Fitting an antibody to a helical surface of isoleucyl-tRNA synthetase

How does a binder cover greasy side chains when charged ones lie right beside them? That is the problem at this largely helical site on isoleucyl-tRNA synthetase from Gammaproteobacteria. Aromatic rings and leucines gain from leaving water, while neighbouring arginines and glutamates pay for burial unless they find polar partners.

Target sequence: MNDDFWDELLKVRGEVNKVIEQARADKKVGGSLEAAVTLYADADLAAKLNALGDELRFVLLTSGANVADYASASADAQQSELLKGLKVALE

Starting antibody Fv: VH: QVQLVESGGGSVQPGRSLRLSCEASGFTVSSQAMHWVRQPPGKGLEWVSSILAAPNYTAYADSVKGRFTISRDNARNSLYLQMNSLRLEDTAFYYCAKPADPSSPEFAGYLYWGQGTLVTVSS VL: QSVLTQPPSASGTPGQRVTISCSGSSSNIGFNDVYWYQQLPGTAPKLLIYRNNKRPSGVPDRFSGSRSGTSASLAISGLRSEDEADYYCAAWDENKIILMVFGTGTKVTVL

Predicted structure:
């Protein structure tokens, strides 16, 4: 197994969890598996995330996970501080 | 009906190898994440290894990394655990397990387990 | 490897309520949902509770779960002799992908 790939996925999960935690504090969701997310990722990161296919949401522990182009991010997507090529939005 | 049946356990001396098998029915082993969990006799459960359905990424507990290899054979609808350089502390019942289908509300838990196969490592 | 802490045993008489605590950390229970497994003597574990407080089909409603902070609890109301088993909590770990951390286990005895 490529440890660098898993380390990057842990960072992505951490950034997703920050967005979910904010939504729980705002009472928009009750638990982690009630949240579906869209990941707006640059080309390199998107390719890695898309390699997981339908299992991406299992790795993120969300009810859904979609990957879209970084440049197409909606206005409500939150810029990841740790990963420059990632924005996260709740669906 | 989902069923998981482990085999290949036995008694071996330290340093030897064993290969465990988990034969699946009621689903396609390539379509789901699959897991090995072990339990030393009289003790608790410990995660050992997992393999994702796509693209076959694998993960291992630190205690077995470099010694154990998880794999599957789609033609035989089976999951394997190759255990090399076995140690006394590897003595345990070994279970294969899978989560519910992705559309199921139980998705993230281990819903289905086999009956387990005993591995004993002793001098 | 991390482990969730449970009392080693709990007991009750038929009809009583028994609770089992499960203590973890911010890297597991503090963020991720909790699962509970029942293991009857000589058998494989069986999923009893998923996502903190939900029951799979076929699990009676006298089993209930809760999660608060970095801790979780399983309650068995109307205790029956067939509930005599080992019970394990579990949660995914934030520090590793695809790592489920199990509890130390609690043996429930029906007196």
């Amino acid at each position: 197994m490529n440890d660098d790939f898993w380390d990057e996925l842990l960072k992505v999960r951490g950034e997703v969890n920050k967005v979910i935690e904010q939504a729980r504090a705002d009472k928009k969701v009750g638990g982690s598996l009630e949240a579906a997310v869209t990941l707006y990722a640059d080309a390199d990161l998107a390719a890695k995330l898309n390699a997981l296919g339908d299992e991406l949401r299992f790795v993120l522990l969300t009810s859904g996970a979609n990957v879209a182009d970084y440049a197409s991010a909606s206005a409500d997507a939150q810029q990841s501080e740790l990963l420059k090529g990632l924005k996260v939005a709740l669906e | 009906q989902v069923q998981l049946v482990e085999s290949g356990g036995g008694s071996v001396q330290p340093g030897r190898s064993l290969r465990l098998s988990c034969e699946a029915s009621g689903f396609t082993v390539s379509s789901q994440a699959m897991h090995w969990v072990r339990q030393p006799p009289g003790k608790g459960l410990e995660w050992v290894s997992s393999i994702l359905a796509a693209p076959n990424y694998t993960a291992y507990a630190d205690s077995v990394k470099g010694r154990f290899t998880i794999s599957r054979d789609n033609a035989r609808n089976s999951l394997y655990l190759q255990m090399n350089s076995l140690r006394l502390e590897d003595t345990a019942f070994y279970y294969c397990a899978k989560p519910a289908d992705p559309s199921s509300p139980e998705f993230a838990g281990y819903l289905y387990w086999g009956q387990g196969t005993l591995v004993t490592v002793s001098s | 490897q991390s482990v969730l802490t449970q009392p080693p045993s709990a007991s009750g008489t038929p009809g009583q309520r028994v609770t089992i605590s499960c203590s973890g950390s911010s890297s597991n229970i503090g963020f991720n949902d909790v699962y509970w497994y029942q293991q009857l003597p000589g058998t494989a574990p069986k999923l009893l509770i998923y996502r903190n407080n939900k029951r799979p089909s076929g699990v009676p409603d006298r089993f209930s779960g809760s999660r608060s902070g970095t801790s979780a609890s399983l309650a068995i109301s109307g205790l029956r002799s067939e509930d005599e088993a080992d019970y394990y909590c579990a949660a995914w770990d934030e520090n590793k992908i695809i790592l489920m951390v199990f509890g130390t286990g609690t043996k429930v005895t029906v007196l």

All structures and changes in binding described here are computed, not measured. Numbering runs sequentially along each chain and follows no antibody convention. Antibody residues are marked heavy-chain or light-chain, and all other numbered residues belong to the target. Each mutant is made from the running best and compared with it.

1. Q: Light-chain Glu94, in CDR-L3, forms a salt bridge with the target's Arg13 and a hydrogen bond to Asn17. What does E94T do? A: Predicted affinity increases, and this mutant becomes the running best. Threonine makes only a backbone hydrogen bond to Arg13, but heavy-chain Ala33 and Pro99 now meet Phe58, and light-chain Phe31 gains a backbone hydrogen bond to Arg24. A shorter side chain may let the antibody settle in a way that outweighs the lost salt bridge.

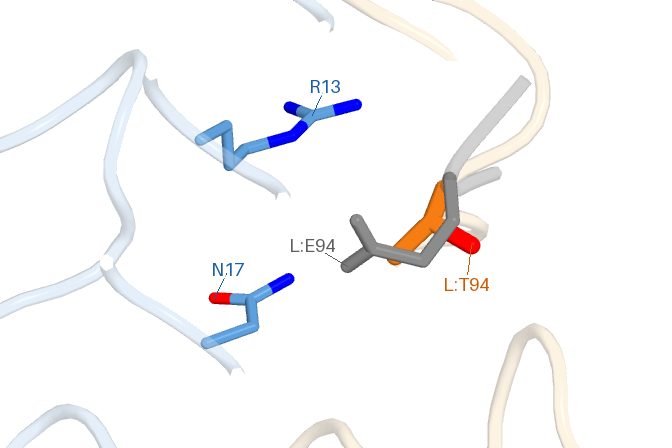
Light-chain E94T is shown with the old side chain in gray, the new one in orange, and target Arg13 and Asn17 in blue. Only one of the repeated predictions is pictured each time, with dashes for its possible hydrogen bonds; a bond that most other predictions lack is treated as absent in the text.

2. Q: Heavy-chain Tyr57, in CDR-H2, rests against Trp6, and heavy-chain Pro102, in CDR-H3, makes a backbone hydrogen bond to Arg57. How does Y57G+P102Y fare? A: It ranks better, and both mutations are carried forward. Glycine hardly reaches Trp6, but heavy-chain Thr58 gains a backbone hydrogen bond to that residue. The new tyrosine keeps the Arg57 bond, hydrogen-bonds to Glu55 and lies against Glu55 and Phe58. Either extra room in one loop or extra contact in the other could be responsible.

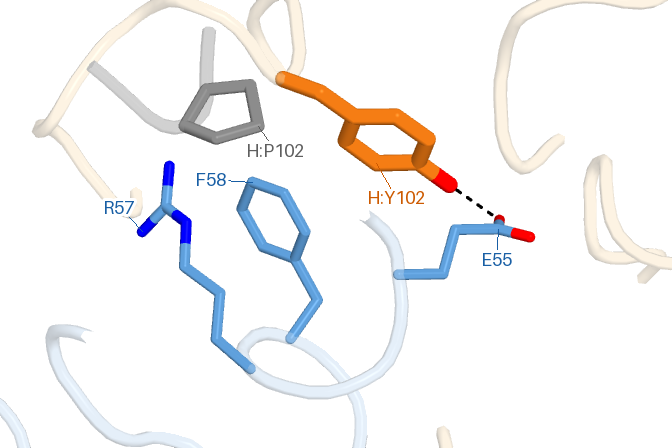
Heavy-chain P102Y is shown with target Glu55, Arg57 and Phe58.

3. Q: Heavy-chain Phe107, in CDR-H3, contacts Leu33, Arg57, Phe58 and Leu61, while light-chain Thr94 has its backbone bond to Arg13. What follows from heavy-chain F107D + light-chain T94Y? A: The mutant comes out behind in the prediction and is set aside. Aspartate only grazes Leu33, while tyrosine keeps the backbone bond and leans on Arg13. Trading a ring for a charge beside a mostly hydrophobic patch is the likely cost, though the pair does not isolate it.

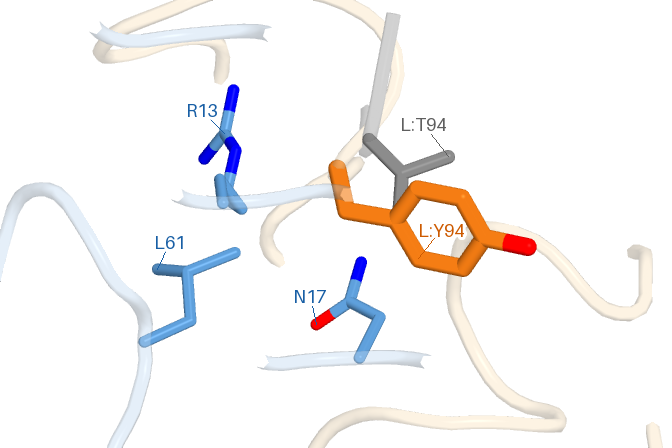
Light-chain T94Y is shown with target Arg13, Asn17 and Leu61.

4. Q: Heavy-chain Tyr102 touches Glu55 and Phe58, with hydrogen bonds to Glu55 and, through the backbone, Arg57. What happens with Y102L? A: It ranks about the same, so tyrosine stays. Leucine loses the Glu55 bond, sits against Asp54 and Phe58, and preserves the backbone bond. The tyrosine's own hydrogen bond therefore seems replaceable.

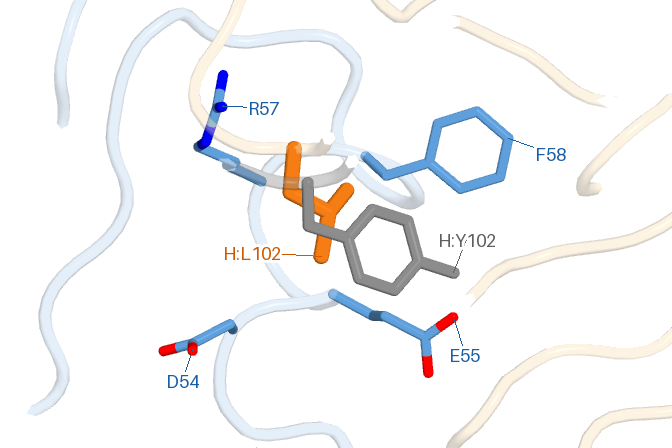
Heavy-chain Y102L appears beside target Asp54, Glu55, Arg57 and Phe58.

5. Q: Light-chain Ile98, in CDR-L3, has no consistent target contact in the running best. Does changing to its isomer, I98L, matter? A: The mutation is predicted to strengthen binding and joins the running best. Leucine reaches the ring of Phe58. It branches one carbon farther from the backbone than isoleucine does, which probably puts the same hydrophobic bulk where the target can use it.

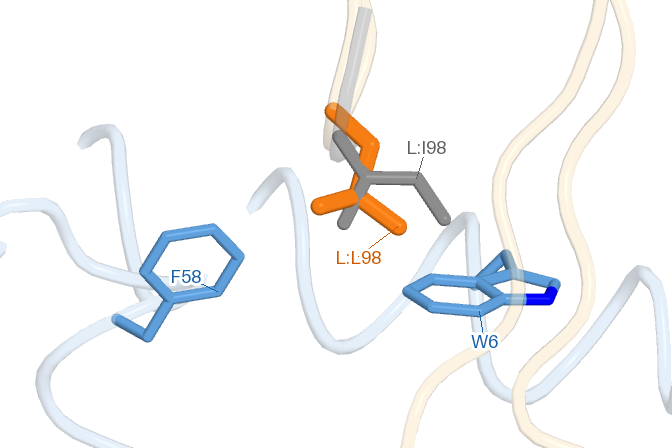
Light-chain I98L appears beside target Trp6 and Phe58.

6. Q: Next door, light-chain Ile97 nestles among Trp6, Leu9, Leu10 and Val59. What does the same exchange, I97L, do here? A: Predicted affinity is essentially unchanged, and the mutant is not kept. Leucine retains the first three contacts and trades Val59 for Arg13, while light-chain Leu98 picks up Trp6. This patch appears to accept either shape.

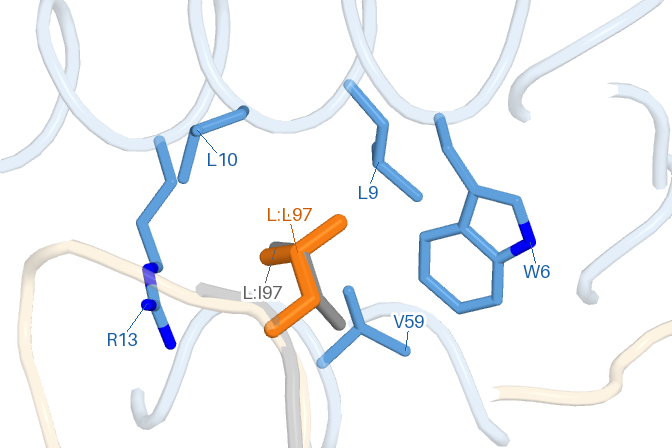
Light-chain I97L is drawn with target Trp6, Leu9, Leu10, Arg13 and Val59.

7. Q: Light-chain Phe31, in CDR-L1, lies across Asn17, Ile20 and Glu21 and has a backbone hydrogen bond to Arg24. Light-chain Leu98 touches Phe58. How does F31L+L98I compare? A: Predicted affinity decreases, and the running best stands. Light-chain Leu31 reaches only Glu21, the isoleucine merely brushes Trp6 and Phe58, and light-chain Asp93 loses its backbone bond to Arg13. Undoing I98L probably explains at least part of the decline, so the cost of losing the ring is uncertain.

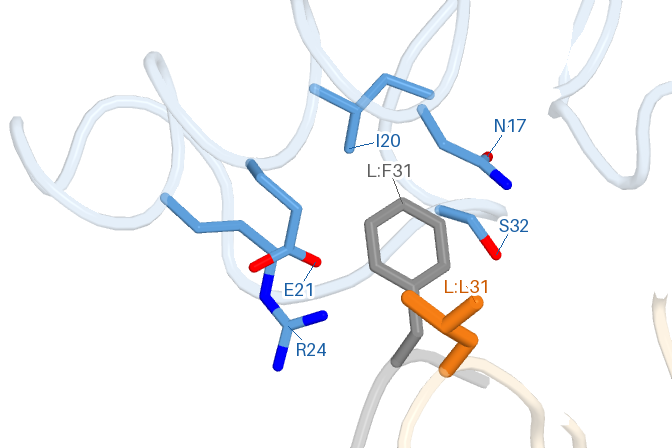
Light-chain F31L is drawn with target Asn17, Ile20, Glu21, Arg24 and Ser32.

8. Q: Light-chain Asn32, in CDR-L1, only skims Ser32 and Leu61, and light-chain Ile97 contacts Trp6, Leu9, Leu10 and Val59. What about N32Y+I97L? A: This pair comes out ahead in the prediction and becomes the running best. Tyrosine hydrogen-bonds to Arg13 and Asn17 and rests on Leu61. Leucine keeps the isoleucine's partners and adds Arg13, though light-chain Thr94 loses its bond there. Since I97L alone makes little difference, the tyrosine's reach across polar and greasy groups probably supplies the gain, perhaps with help from the leucine.

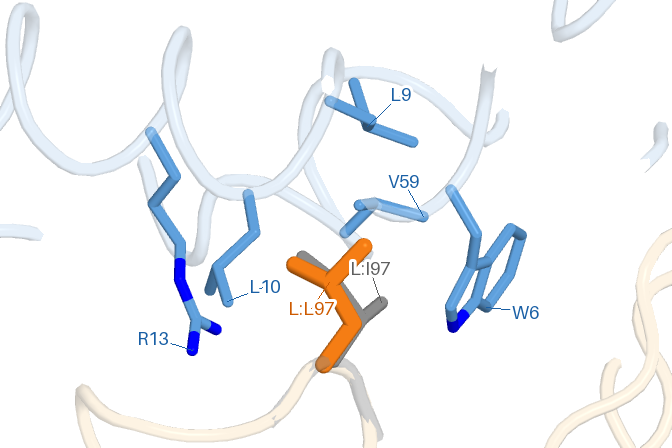
Light-chain I97L is shown among target Trp6, Leu9, Leu10, Arg13 and Val59.

9. Q: Heavy-chain Ala33, in CDR-H1, sits against Phe58. What is the effect of A33P? A: The prediction stays about level, and alanine remains. Proline touches the same ring, and heavy-chain Pro99 also comes into contact with it. Either compact nonpolar residue seems sufficient here.

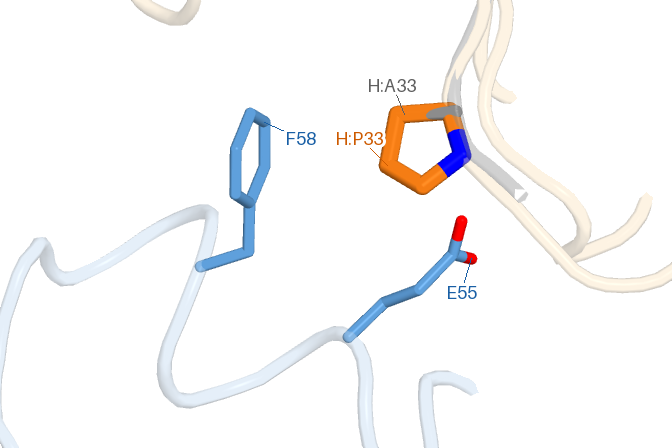
Heavy-chain A33P is shown with target Glu55 and Phe58.

10. Q: In the present running best, heavy-chain Tyr102 holds just its backbone hydrogen bond to Arg57. What does a larger ring, Y102W, bring? A: The mutant ranks much the same and is not adopted. Tryptophan makes only glancing contact with Asp54 and Arg57. With leucine also comparable to tyrosine, the exact side chain here appears to matter little among these three.

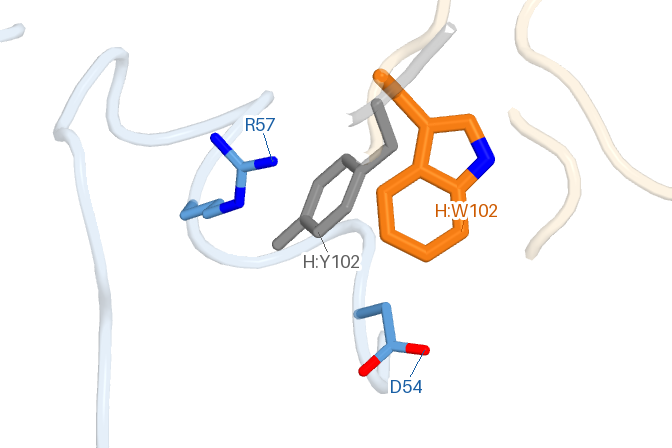
Heavy-chain Y102W appears beside target Asp54 and Arg57.

11. Q: Heavy-chain Gly57 lies at the fringe of contact with Met1 and Trp6. How does G57K fare? A: Predicted affinity decreases sharply, so glycine stays. Lysine forms a salt bridge with Asp26, but heavy-chain Asn56 loses its backbone bond and packing with Met1, and heavy-chain Leu52 loses Val59. Asp26 lies outside the running best's site, which suggests that the long, charged side chain fits poorly and the antibody shifts its pose.

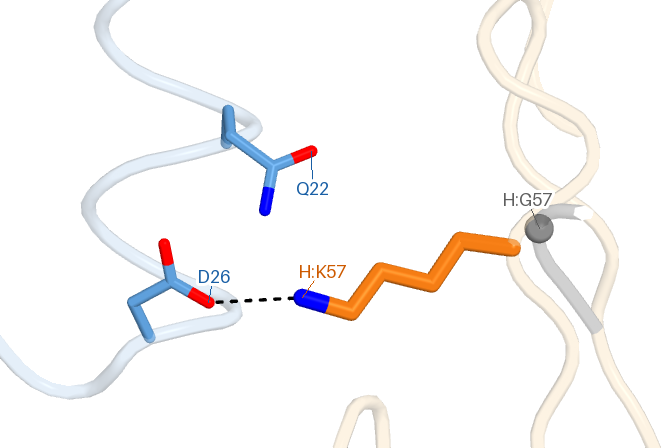
Heavy-chain G57K is shown with target Gln22 and Asp26, with the old binder laid onto the new pose.

12. Q: Heavy-chain Asn56, in CDR-H2, lies against Met1, and their backbones share a hydrogen bond. What does N56R change? A: Predicted binding holds about steady, and the running best is unchanged. Arginine gives up the packing but keeps the hydrogen bond, presumably because a bond between backbones asks little of the side chain.

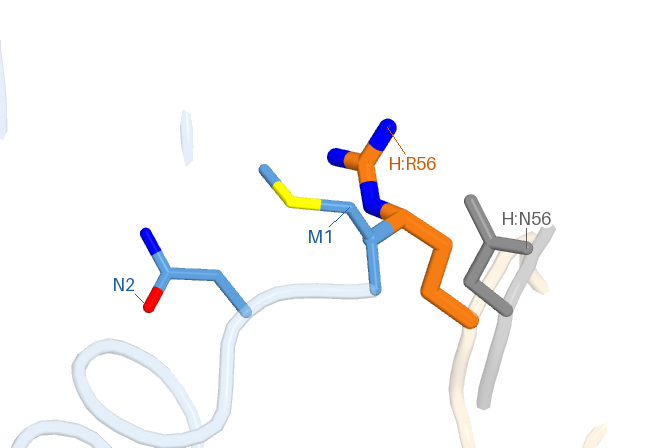
Heavy-chain N56R is drawn with target Met1 and Asn2.

13. Q: Light-chain Asn95, in CDR-L3, makes faint contact with Leu10 and Arg13. What comes of N95F? A: There is no clear change in predicted affinity, and asparagine is retained. Phenylalanine does no more than brush Leu10, so this position probably offers a ring little surface to bury.

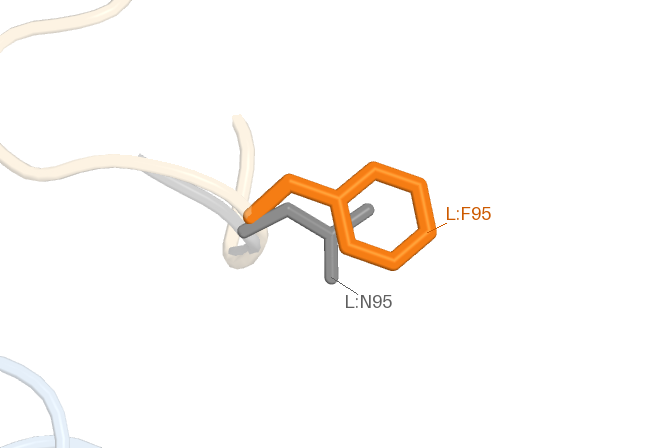
Light-chain N95F is shown with no target residue close enough to draw.

14. Q: Heavy-chain Asn56 still has its packing and backbone bond with Met1. How does a hydrophobic replacement, N56I, compare? A: It ranks about even and is left aside. Isoleucine exchanges the Met1 contacts for packing against Asn2 and Phe5, while light-chain Trp92 loses touch with Phe58. The gains and losses may roughly cancel.

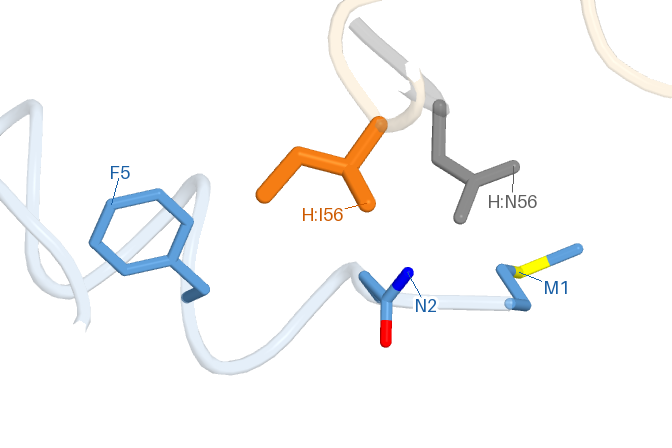
Heavy-chain N56I appears beside target Met1, Asn2 and Phe5.

15. Q: Heavy-chain Ala53, in CDR-H2, makes a backbone hydrogen bond to Glu55. Light-chain Phe31 touches Asn17 and has a backbone bond to Arg24. What does heavy-chain A53R + light-chain F31D do? A: The pair is predicted to weaken binding and is dropped. Arginine keeps the Glu55 bond, adding a salt bridge with Asp54 and a hydrogen bond to the backbone of target Leu52. Aspartate scarcely meets Asn17 and Glu21, heavy-chain Asn56 loses its Met1 bond, and heavy-chain Phe107 leaves Leu33. An acid near Glu21 may be unfavorable, or arginine may displace its loop; the two cannot be separated here.

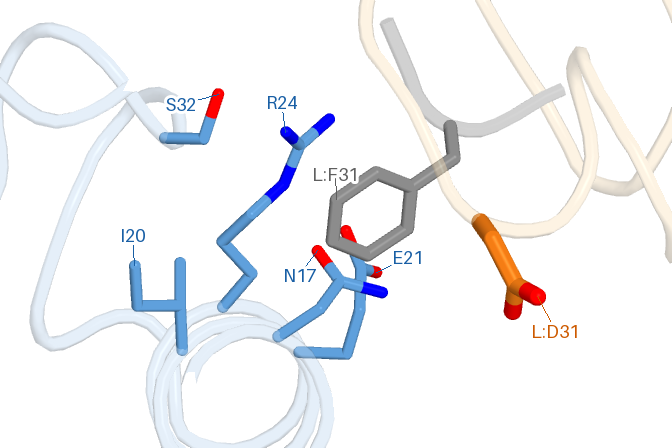
Light-chain F31D is drawn with target Asn17, Ile20, Glu21, Arg24 and Ser32.

The overall best is mutant 8, which carries heavy-chain Y57G+P102Y and light-chain N32Y+E94T+I97L+I98L. It ranks far better than the start, and its interface is predicted with confidence.

Final sequence: VH: QVQLVESGGGSVQPGRSLRLSCEASGFTVSSQAMHWVRQPPGKGLEWVSSILAAPNGTAYADSVKGRFTISRDNARNSLYLQMNSLRLEDTAFYYCAKPADYSSPEFAGYLYWGQGTLVTVSS VL: QSVLTQPPSASGTPGQRVTISCSGSSSNIGFYDVYWYQQLPGTAPKLLIYRNNKRPSGVPDRFSGSRSGTSASLAISGLRSEDEADYYCAAWDTNKLLLMVFGTGTKVTVL

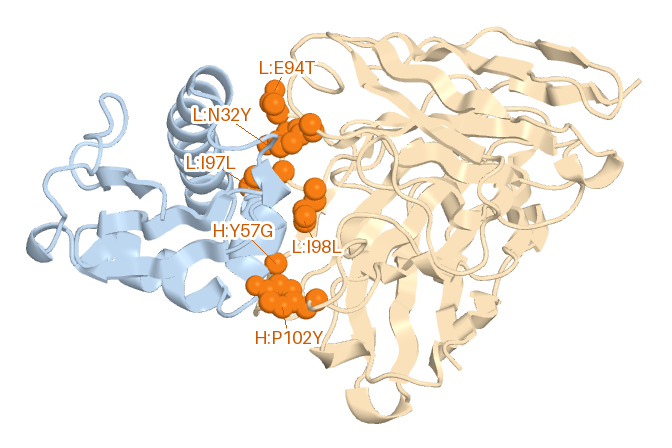
The final complex shows the target in pale blue, the binder in pale orange, and side chains that differ from the start as orange spheres.

What, then, does this target want? The predictions favor hydrophobic cover centred on Phe58, supplied by heavy-chain Ala33, Leu52 and Phe107 and light-chain Trp92 and Leu98. Leucine is preferred to isoleucine at light-chain 98, while either serves at light-chain 97 against Trp6, Leu9 and Leu10. Near Arg13 and Asn17, they favor tyrosine at light-chain 32, offering both a ring and a hydroxyl, and threonine over glutamate at light-chain 94. Backbone hydrogen bonds to Met1, Arg13, Glu55 and Arg57 complete the modelled interface.

Heavy-chain 33, 56 and 102 and light-chain 95 tolerate the single replacements tried. The predictions argue strongly for glycine over lysine at heavy-chain 57 and, less certainly because the evidence comes from paired mutations, for keeping the rings at heavy-chain 107 and light-chain 31. They also discourage pursuing salt bridges at the expense of the surrounding fit, since a mutant can gain one and rank worse, or lose one and rank better.